The target is 6-carboxy-5,6,7,8-tetrahydropterin synthase from Myxococcaceae, possibly a single domain of it. The site spans helices and adjoining loops, mixing charged and hydrophobic side chains.

Target sequence: MHYLSLTGEFKASHAVTFPDGQREPLHTHDWWVRVWVKARALNHWDVIIDFKDLQDIIDRVCRELHDTNINEHPYFKTVNCTAERVTEYVFKQVESGLPEGVTLDRVHLRRTGGELPEAEYAHATD

Starting antibody Fv: VH: QVQLKESGPDLVQPSQTLSLTCTVSGFSRDPLHVHWVRQPPGKGLEWVGTLIGERMTNYNSALKSRLSISRDTSKNQVFLKLSSLETEDTAMYYCTRPSDDPKYPNALAYWGQGTSVTVSS VL: DIQMTQTTSSLSASLGDRVTFSCRASQDILVFLNWYQQKPDGTVKLLIFYALGRYSGVPSRFSGSGSGTDYSLTIANLEQEDFATYFCQQYVHRRKTFGSGTKLEIK

Predicted starting complex, target first:
Amino acid sequence: MHYLSLTGEFKASHAVTFPDGQREPLHTHDWWVRVWVKARALNHWDVIIDFKDLQDIIDRVCRELHDTNINEHPYFKTVNCTAERVTEYVFKQVESGLPEGVTLDRVHLRRTGGELPEAEYAHATD
Amino acid sequence: QVQLKESGPDLVQPSQTLSLTCTVSGFSRDPLHVHWVRQPPGKGLEWVGTLIGERMTNYNSALKSRLSISRDTSKNQVFLKLSSLETEDTAMYYCTRPSDDPKYPNALAYWGQGTSVTVSS
Amino acid sequence: DIQMTQTTSSLSASLGDRVTFSCRASQDILVFLNWYQQKPDGTVKLLIFYALGRYSGVPSRFSGSGSGTDYSLTIANLEQEDFATYFCQQYVHRRKTFGSGTKLEIK
Repeated sequence: MHYLSLTGEFKASHAVTFPDGQREPLHTHDWWVRVWVKARALNHWDVIIDFKDLQDIIDRVCRELHDTNINEHPYFKTVNCTAERVTEYVFKQVESGLPEGVTLDRVHLRRTGGELPEAEYAHATD
Repeated sequence: QVQLKESGPDLVQPSQTLSLTCTVSGFSRDPLHVHWVRQPPGKGLEWVGTLIGERMTNYNSALKSRLSISRDTSKNQVFLKLSSLETEDTAMYYCTRPSDDPKYPNALAYWGQGTSVTVSS
Repeated sequence: DIQMTQTTSSLSASLGDRVTFSCRASQDILVFLNWYQQKPDGTVKLLIFYALGRYSGVPSRFSGSGSGTDYSLTIANLEQEDFATYFCQQYVHRRKTFGSGTKLEIK
């Protein structure tokens, strides 16, 4: 099994709804993601996927979110706009765009600011 | 403005190979994803496959063994080749792609007018 | 592969009516669903993206709803131009699939 990762960034606003039903004030982060892909076999250039092609897939997902209020996105009208859910969204969007033979392993997400949690999303093992 | 136009033969025989061309005209940042979609007479739309970037593909599982989607080095044309034609391959064939607007990354905003293909003896 | 089911093949309605189209997925598609309109001349247009969002220039009488496996398109105040065939399409999976379509006919 071979693994490869690339990164992407976007700047976006969000607000999480707390358990008591109150929403935090809308605020902006720089968001950073790392995307891991895997494959059992390499292509005839001995890579999983051309990294420019993977970077383009990641960048398209990031551009969708860049300079937006994530709470206004249709996906996030159905779920709370938490770090975990943003990570899940990025995972699903990247996965939908991958070619056959390339498996999305996981997405790791953090927000810049030092004190903010990191999140990770992957399919359940086995 | 981005426009797509399908071209190719309108009548082909069983067992032959269908070759269709999608010509993209106008300005587009970089058409990373181009889809082929077909519609048999009186039936619904069927996704045929997607060209990702320069040469990566995803194919409809029922067509995969007979299907090839590619682009030429000029990057203004995308090709569909479907081998071992059957009468059930008779359809209107469309090429389609998403908008360059980041707000709509996976929604097929641009469609060609389609080209009719009849597979008949 | 994900199957998309549009059980109703045709609907009849009059100008000014409200109609609802249904689409069901064989598994959760996470609102990764588009709606398309096909006119009788074969022209295909995007209406709805992410199950809920109207594409640029789509009239406000069109709305999408749903989540999980069950999705709907609603047209309020039907106009002459709305008599067409409507397709749902999932894109959560790398292999896209369409519903079989529902034709809207004038009563």

Antibody residues are marked HC (heavy chain) or LC (light chain), and unmarked residues are the target's. Numbering runs sequentially along each chain. All structures and binding effects here come from computation, not experiment.

## Variant 1: HC L32Y, LC H93G

HC L32 rests against D56 and R60, while LC H93 grazes S96. With both replaced, recognition of the target is predicted to improve, and this becomes the best design so far.

Neither new residue makes much contact, but HC D30 gains a salt bridge to R60, so the benefit may be indirect.

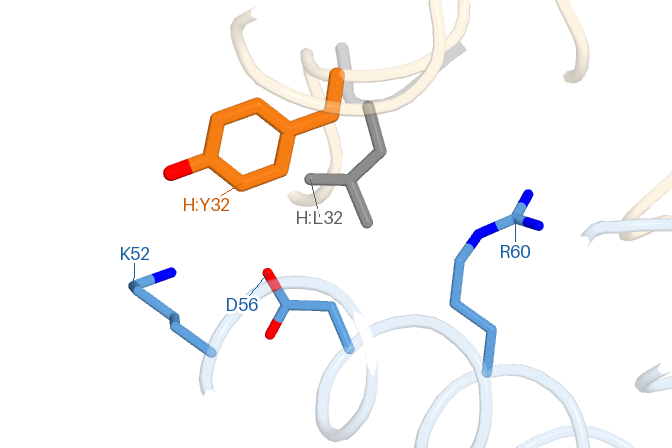
HC L32Y beside K52, D56 and R60, with the old side chain gray, the new one orange and target residues blue. These views use one predicted model apiece and draw its polar contacts as dashes; a bond that most other predictions lack is treated as absent in the text.

## Variant 2: HC N106R, LC L30I

HC N106 hydrogen-bonds to Q93, and LC L30 lies against K92. The predicted effect is strongly unfavorable.

The arginine bonds to both Q93 and S96, and the isoleucine adds Y75. However, HC H33 loses its packing on R60, and LC Y50 its packing on Y89. The longer arginine may disturb its neighbors.

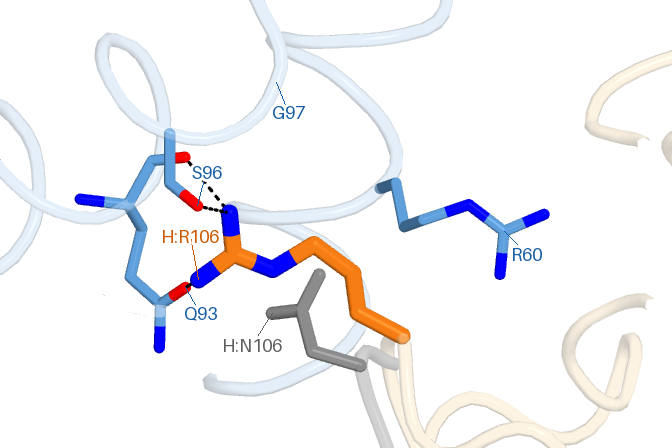
HC N106R with R60, Q93, S96 and G97.

## Variant 3: HC D30Y, HC P102T, LC R94G

HC D30 pairs with R60 and R63, HC P102 touches R63, and LC R94 bonds to the backbone of P99 and V102. These replacements heavily disfavor binding in the model.

No reliable pose emerges. Removing polar contacts from both chains at once may be too costly.

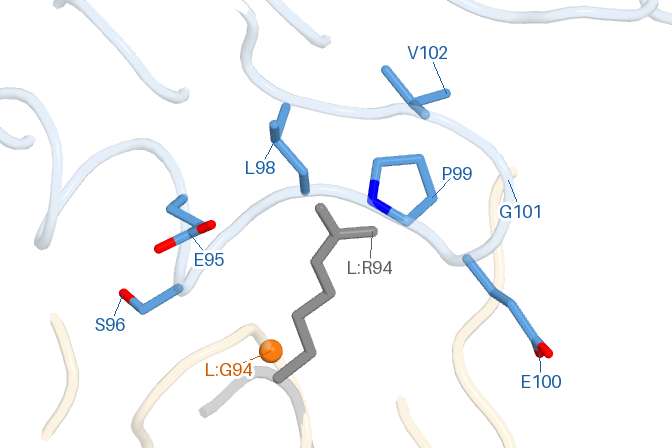
LC R94G beside the target stretch from E95 to V102.

## Variant 4: LC V92H, LC G93T

Both original residues skim S96, and LC V92 also brushes K92. According to the model, the pair likely diminishes binding.

The larger side chains still only skim S96, and HC H33 slips off R60. The contacts offer no clear explanation.

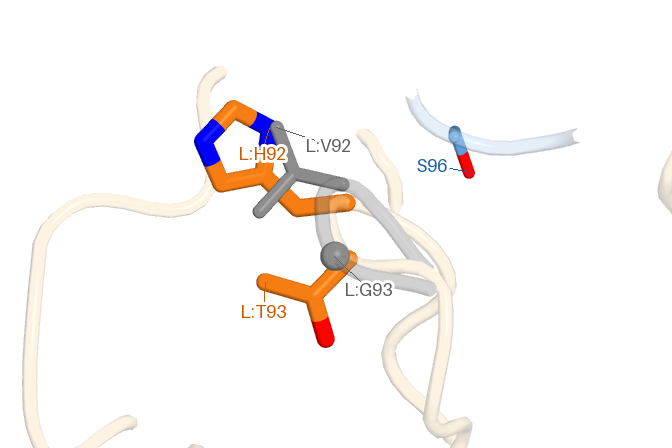
LC V92H and LC G93T near S96.

## Variant 5: HC D30T, LC V92T

HC D30 holds its two salt bridges, whereas LC V92 is peripheral. Carrying both threonines, the antibody is expected to bind far worse than the best design so far.

HC T30 finds no stable partner, and LC K96 loses a hydrogen bond to S96. As in variant 3, giving up an acid beside basic target residues is a plausible cost.

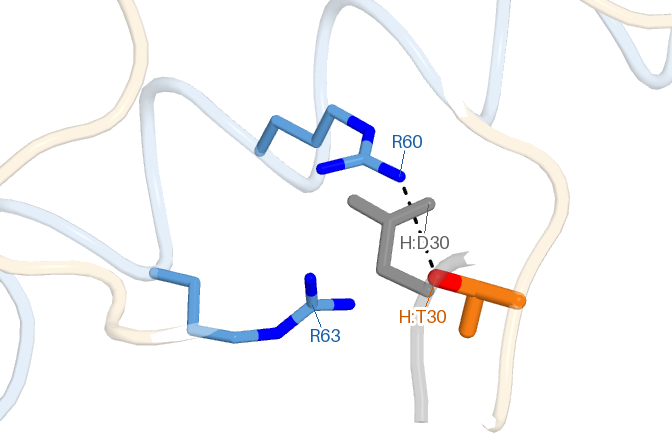
HC D30T with R60 and R63.

## Variant 6: LC V31M, LC R95N

LC V31 sits against Y75, and LC R95 forms a salt bridge with E100. Should both be replaced, predicted recognition deteriorates sharply.

The model cannot place the antibody with confidence. Lost charge pairing or crowding at Y75 could be responsible.

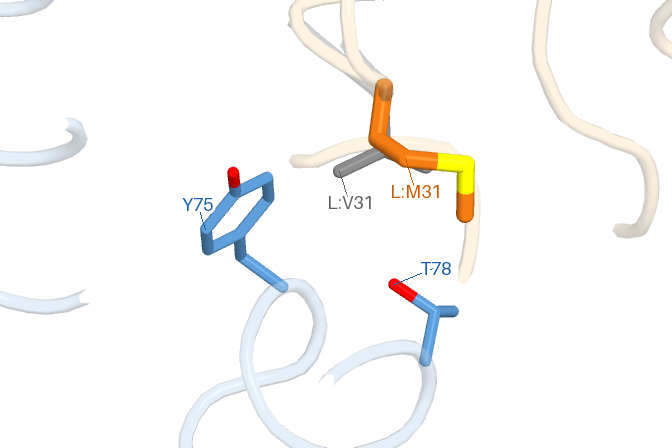
LC V31M with Y75 and T78.

## Variant 7: HC I52V, LC L52N

HC I52 leans on P99, and LC L52 on P74. The computed result is very unfavorable.

The asparagine keeps P74, but the shorter valine no longer reaches P99, and LC Y91 and LC K96 lose bonds to S96. One methyl group may matter to this hydrophobic fit.

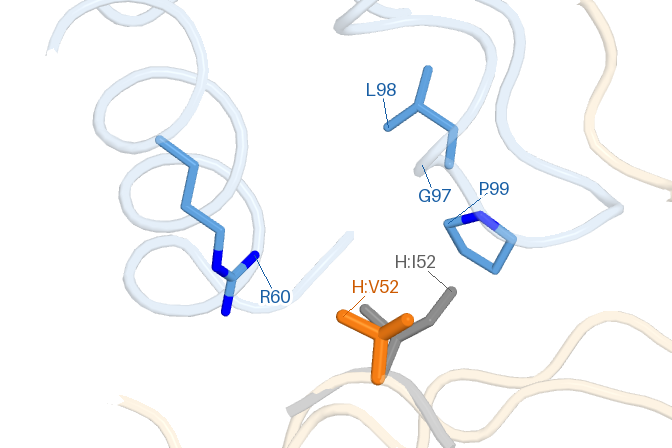
HC I52V with R60, G97, L98 and P99.

## Variant 8: HC P31G, HC H33P, HC E54S

Of these three residues, only HC H33 has a steady contact, with R60. Together the replacements are predicted to favor binding, and all are carried forward.

The glycine backbone bonds to R60, the proline packs against it, and the serine hydrogen-bonds to D53. HC D30 switches from R60 and R63 to K52, and HC I52 reaches I57. Serine probably suits the acidic D53 better than glutamate does, although its contribution is not isolated.

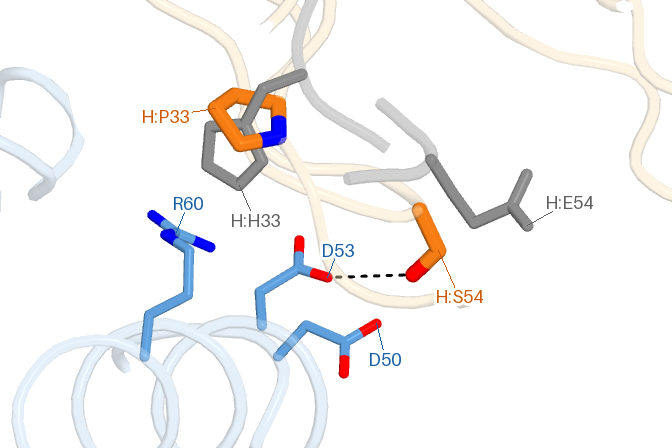
HC H33P and HC E54S with D50, D53 and R60.

## Variant 9: HC G53N, LC K96H

HC G53 lies lightly against D53, and LC K96 bonds to the side chain and backbone of S96. The model suggests that these replacements greatly diminish binding.

The asparagine bonds to D53, but HC S54 loses its backbone bond there, and the histidine makes no lasting contact. It probably lacks lysine's reach.

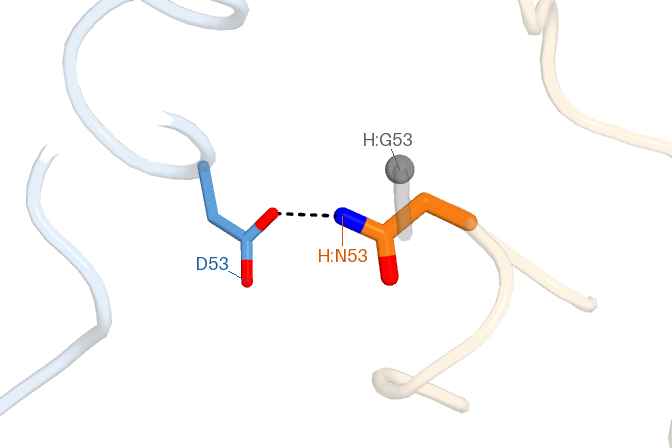
HC G53N beside D53.

## Variant 10: HC Y32R, HC M56R, LC L30P

HC Y32 now packs against R60, HC M56 against I49, D50, D53 and P99, and LC L30 against K92. This variant is predicted to bind worse than the best design so far.

HC R32 brings positive charge close to R60 and R63, which likely repel it. HC R56 bonds to the backbone of I48 and E100 but retains only P99 as a packing partner. The proline keeps K92.

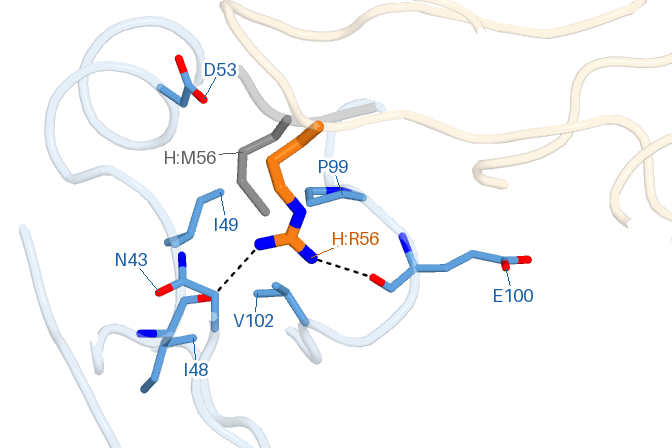
HC M56R with N43, I48, I49, D53, P99, E100 and V102.

## Variant 11: HC P105L, LC L52S, LC Y91N

HC P105 touches E64, LC L52 brushes P74 and T78, and the LC Y91 backbone bonds to S96. With these replacements, modelled recognition improves, giving a new best design so far.

The leucine spreads across R60, V61, E64 and Q93, and its backbone bonds to R60, which proline, lacking an amide hydrogen, cannot do as a donor. Both new LC residues make little contact, so the leucine is the likeliest contributor.

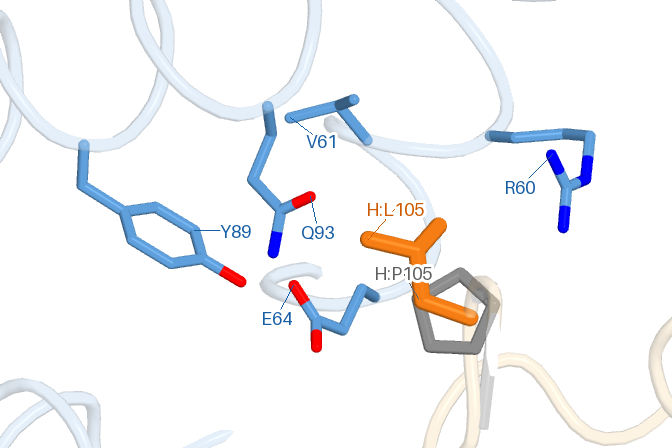
HC P105L with R60, V61, E64, Y89 and Q93.

## Variant 12: HC S54G, LC F32E, LC Y50F

HC S54 bonds to D53. LC F32 nestles among Y75, Y89, K92 and Q93, and LC Y50 hydrogen-bonds to E64, Y89 and Q93. The prediction is strongly unfavorable.

The glycine keeps only a backbone bond, the glutamate trades broad packing for a bond to Q93, and the phenylalanine loses tyrosine's hydrogen bonds. Ring packing and hydroxyl groups may both matter.

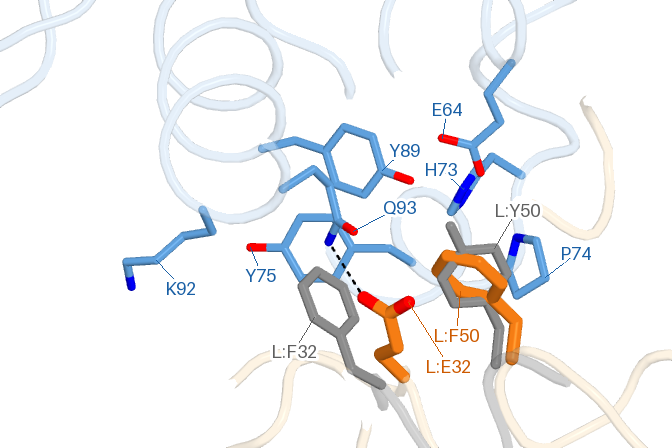
LC Y50F and LC F32E with E64, H73, P74, Y75, Y89, K92 and Q93.

## Variant 13: HC P33V, HC R55Q, HC L105W

HC P33 contacts R60, HC R55 engages W45, D50 and D53, and HC L105 covers the patch around V61. In the model, these replacements markedly disfavor binding.

The valine and glutamine largely disengage, the tryptophan keeps only V61, and HC I52 loses I57 and P99. Tryptophan may be too bulky to seat here.

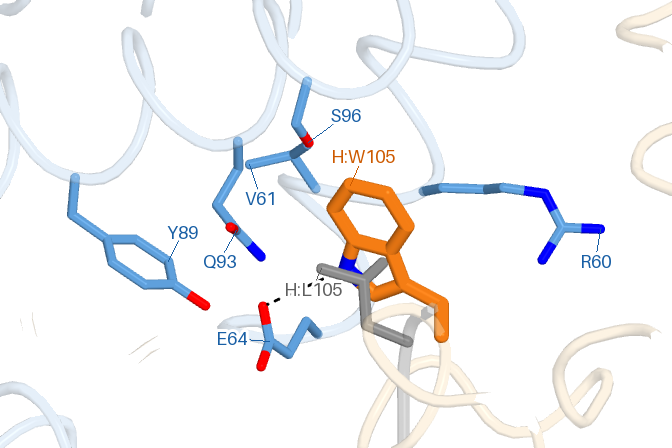
HC L105W with R60, V61, E64, Y89, Q93 and S96.

## Variant 14: HC I52Y, HC L105R, LC G93R

HC I52 contacts I57 and P99, HC L105 lies over V61, and LC G93 grazes S96. By the model's account, the set likely weakens binding greatly.

The arginines form salt bridges, HC R105 with E64 and LC R93 with E95, but the tyrosine exchanges I57 and P99 for G97. Exposed salt bridges may not repay the lost hydrophobic fit.

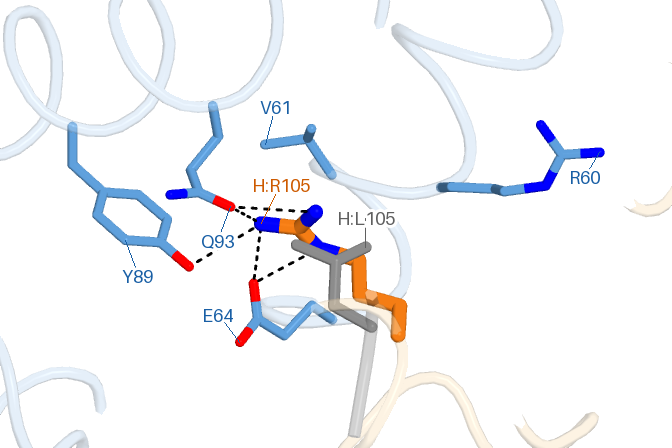
HC L105R with R60, V61, E64, Y89 and Q93.

## Variant 15: HC G31P, HC P98E, LC R94I

HC G31 and HC P98 now only brush R60, while LC R94 grips L98, P99 and V102. So modified, the antibody is expected to bind much like the best design so far, which is retained.

The proline packs against D56, the glutamate pairs with R60, and the isoleucine meets S96 and E100. These gains may offset the arginine's lost bonds, so LC R94 appears replaceable in this setting.

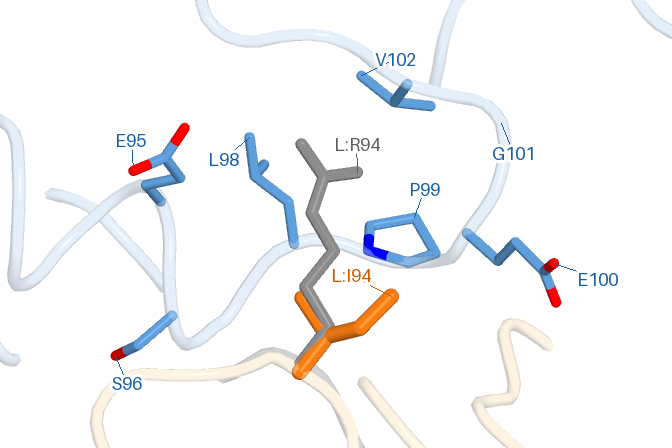
LC R94I beside the target stretch from E95 to V102.

## Variant 16: HC R55S, HC M56G, HC L105I

HC R55 and HC M56 together cover W45, I49, D50, D53 and P99, and HC L105 covers the V61 patch. After these replacements, predicted recognition is about the same, and they are not kept.

The isoleucine preserves leucine's packing. The serine and glycine shed most contacts, but HC T57 gains a backbone bond with E100, perhaps compensating. The losses at these two positions in variants 10 and 13 therefore need not explain those outcomes.

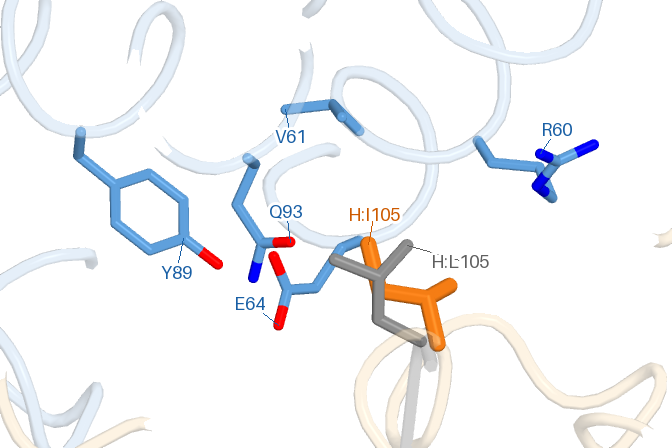
HC L105I with R60, V61, E64, Y89 and Q93.

## Variant 17: HC G53E, HC N58Y, LC F32W

HC G53 lies near D53, HC N58 bonds to the backbone of L98 and E100, and LC F32 sits against Y75, Y89, K92 and Q93. The computed effect is highly unfavorable.

No dependable pose is found. All three residues grow, and the glutamate would put an acid near D53, so crowding or repulsion could be the cause.

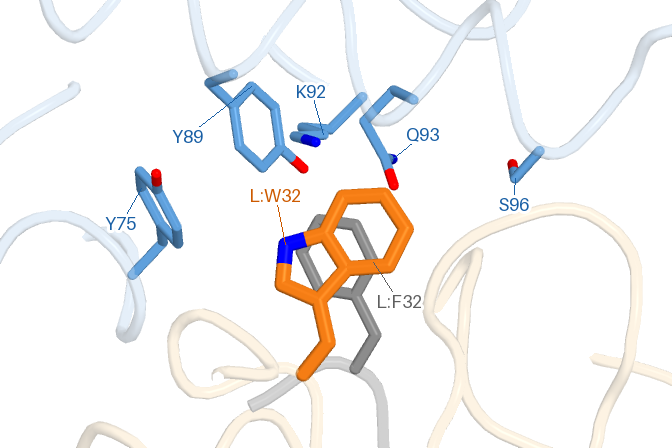
LC F32W with Y75, Y89, K92, Q93 and S96.

## What the target wants

The best design overall is variant 11, which has a confidently modelled interface and is predicted to bind far better than the start. It carries HC P31G, L32Y, H33P, E54S and P105L, with LC L52S, Y91N and H93G.

Final sequence: VH: QVQLKESGPDLVQPSQTLSLTCTVSGFSRDGYPVHWVRQPPGKGLEWVGTLIGSRMTNYNSALKSRLSISRDTSKNQVFLKLSSLETEDTAMYYCTRPSDDPKYLNALAYWGQGTSVTVSS VL: DIQMTQTTSSLSASLGDRVTFSCRASQDILVFLNWYQQKPDGTVKLLIFYASGRYSGVPSRFSGSGSGTDYSLTIANLEQEDFATYFCQQNVGRRKTFGSGTKLEIK

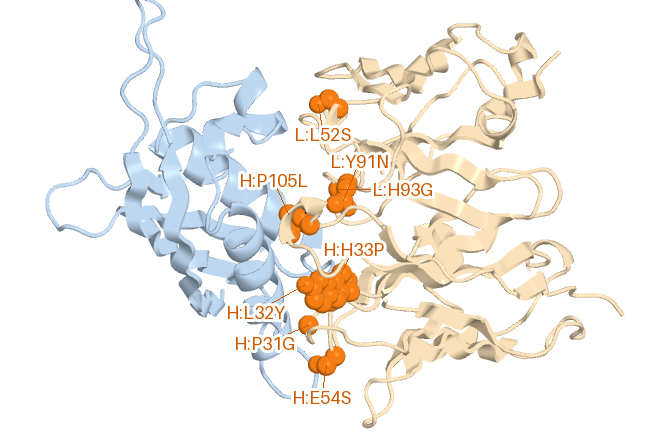
The final complex, with the target pale blue, the antibody pale orange and side chains that differ from the start as orange spheres.

Because every variant combines replacements, preferences at single positions are inferences. The predictions favor medium-sized aliphatic side chains at two places: leucine or isoleucine at HC 105 over V61, and isoleucine at HC 52 against I57 and P99. They also favor keeping LC F32 and LC Y50, whose rings lie around P74, Y75 and Y89.

Among polar contacts, they favor an acid at HC 30 near the target's basic residues, a small hydrogen-bond donor at HC 54 for D53, and glycine at HC 53. Around S96 to E100, they favor retaining HC N58, LC R95 and LC K96. HC 55, HC 56 and LC 94 appear more tolerant than their contacts suggest.

The predictions argue against added positive charge beside R60 and R63, bulky rings at HC 52 or HC 105, and new polar contacts gained at the expense of existing packing.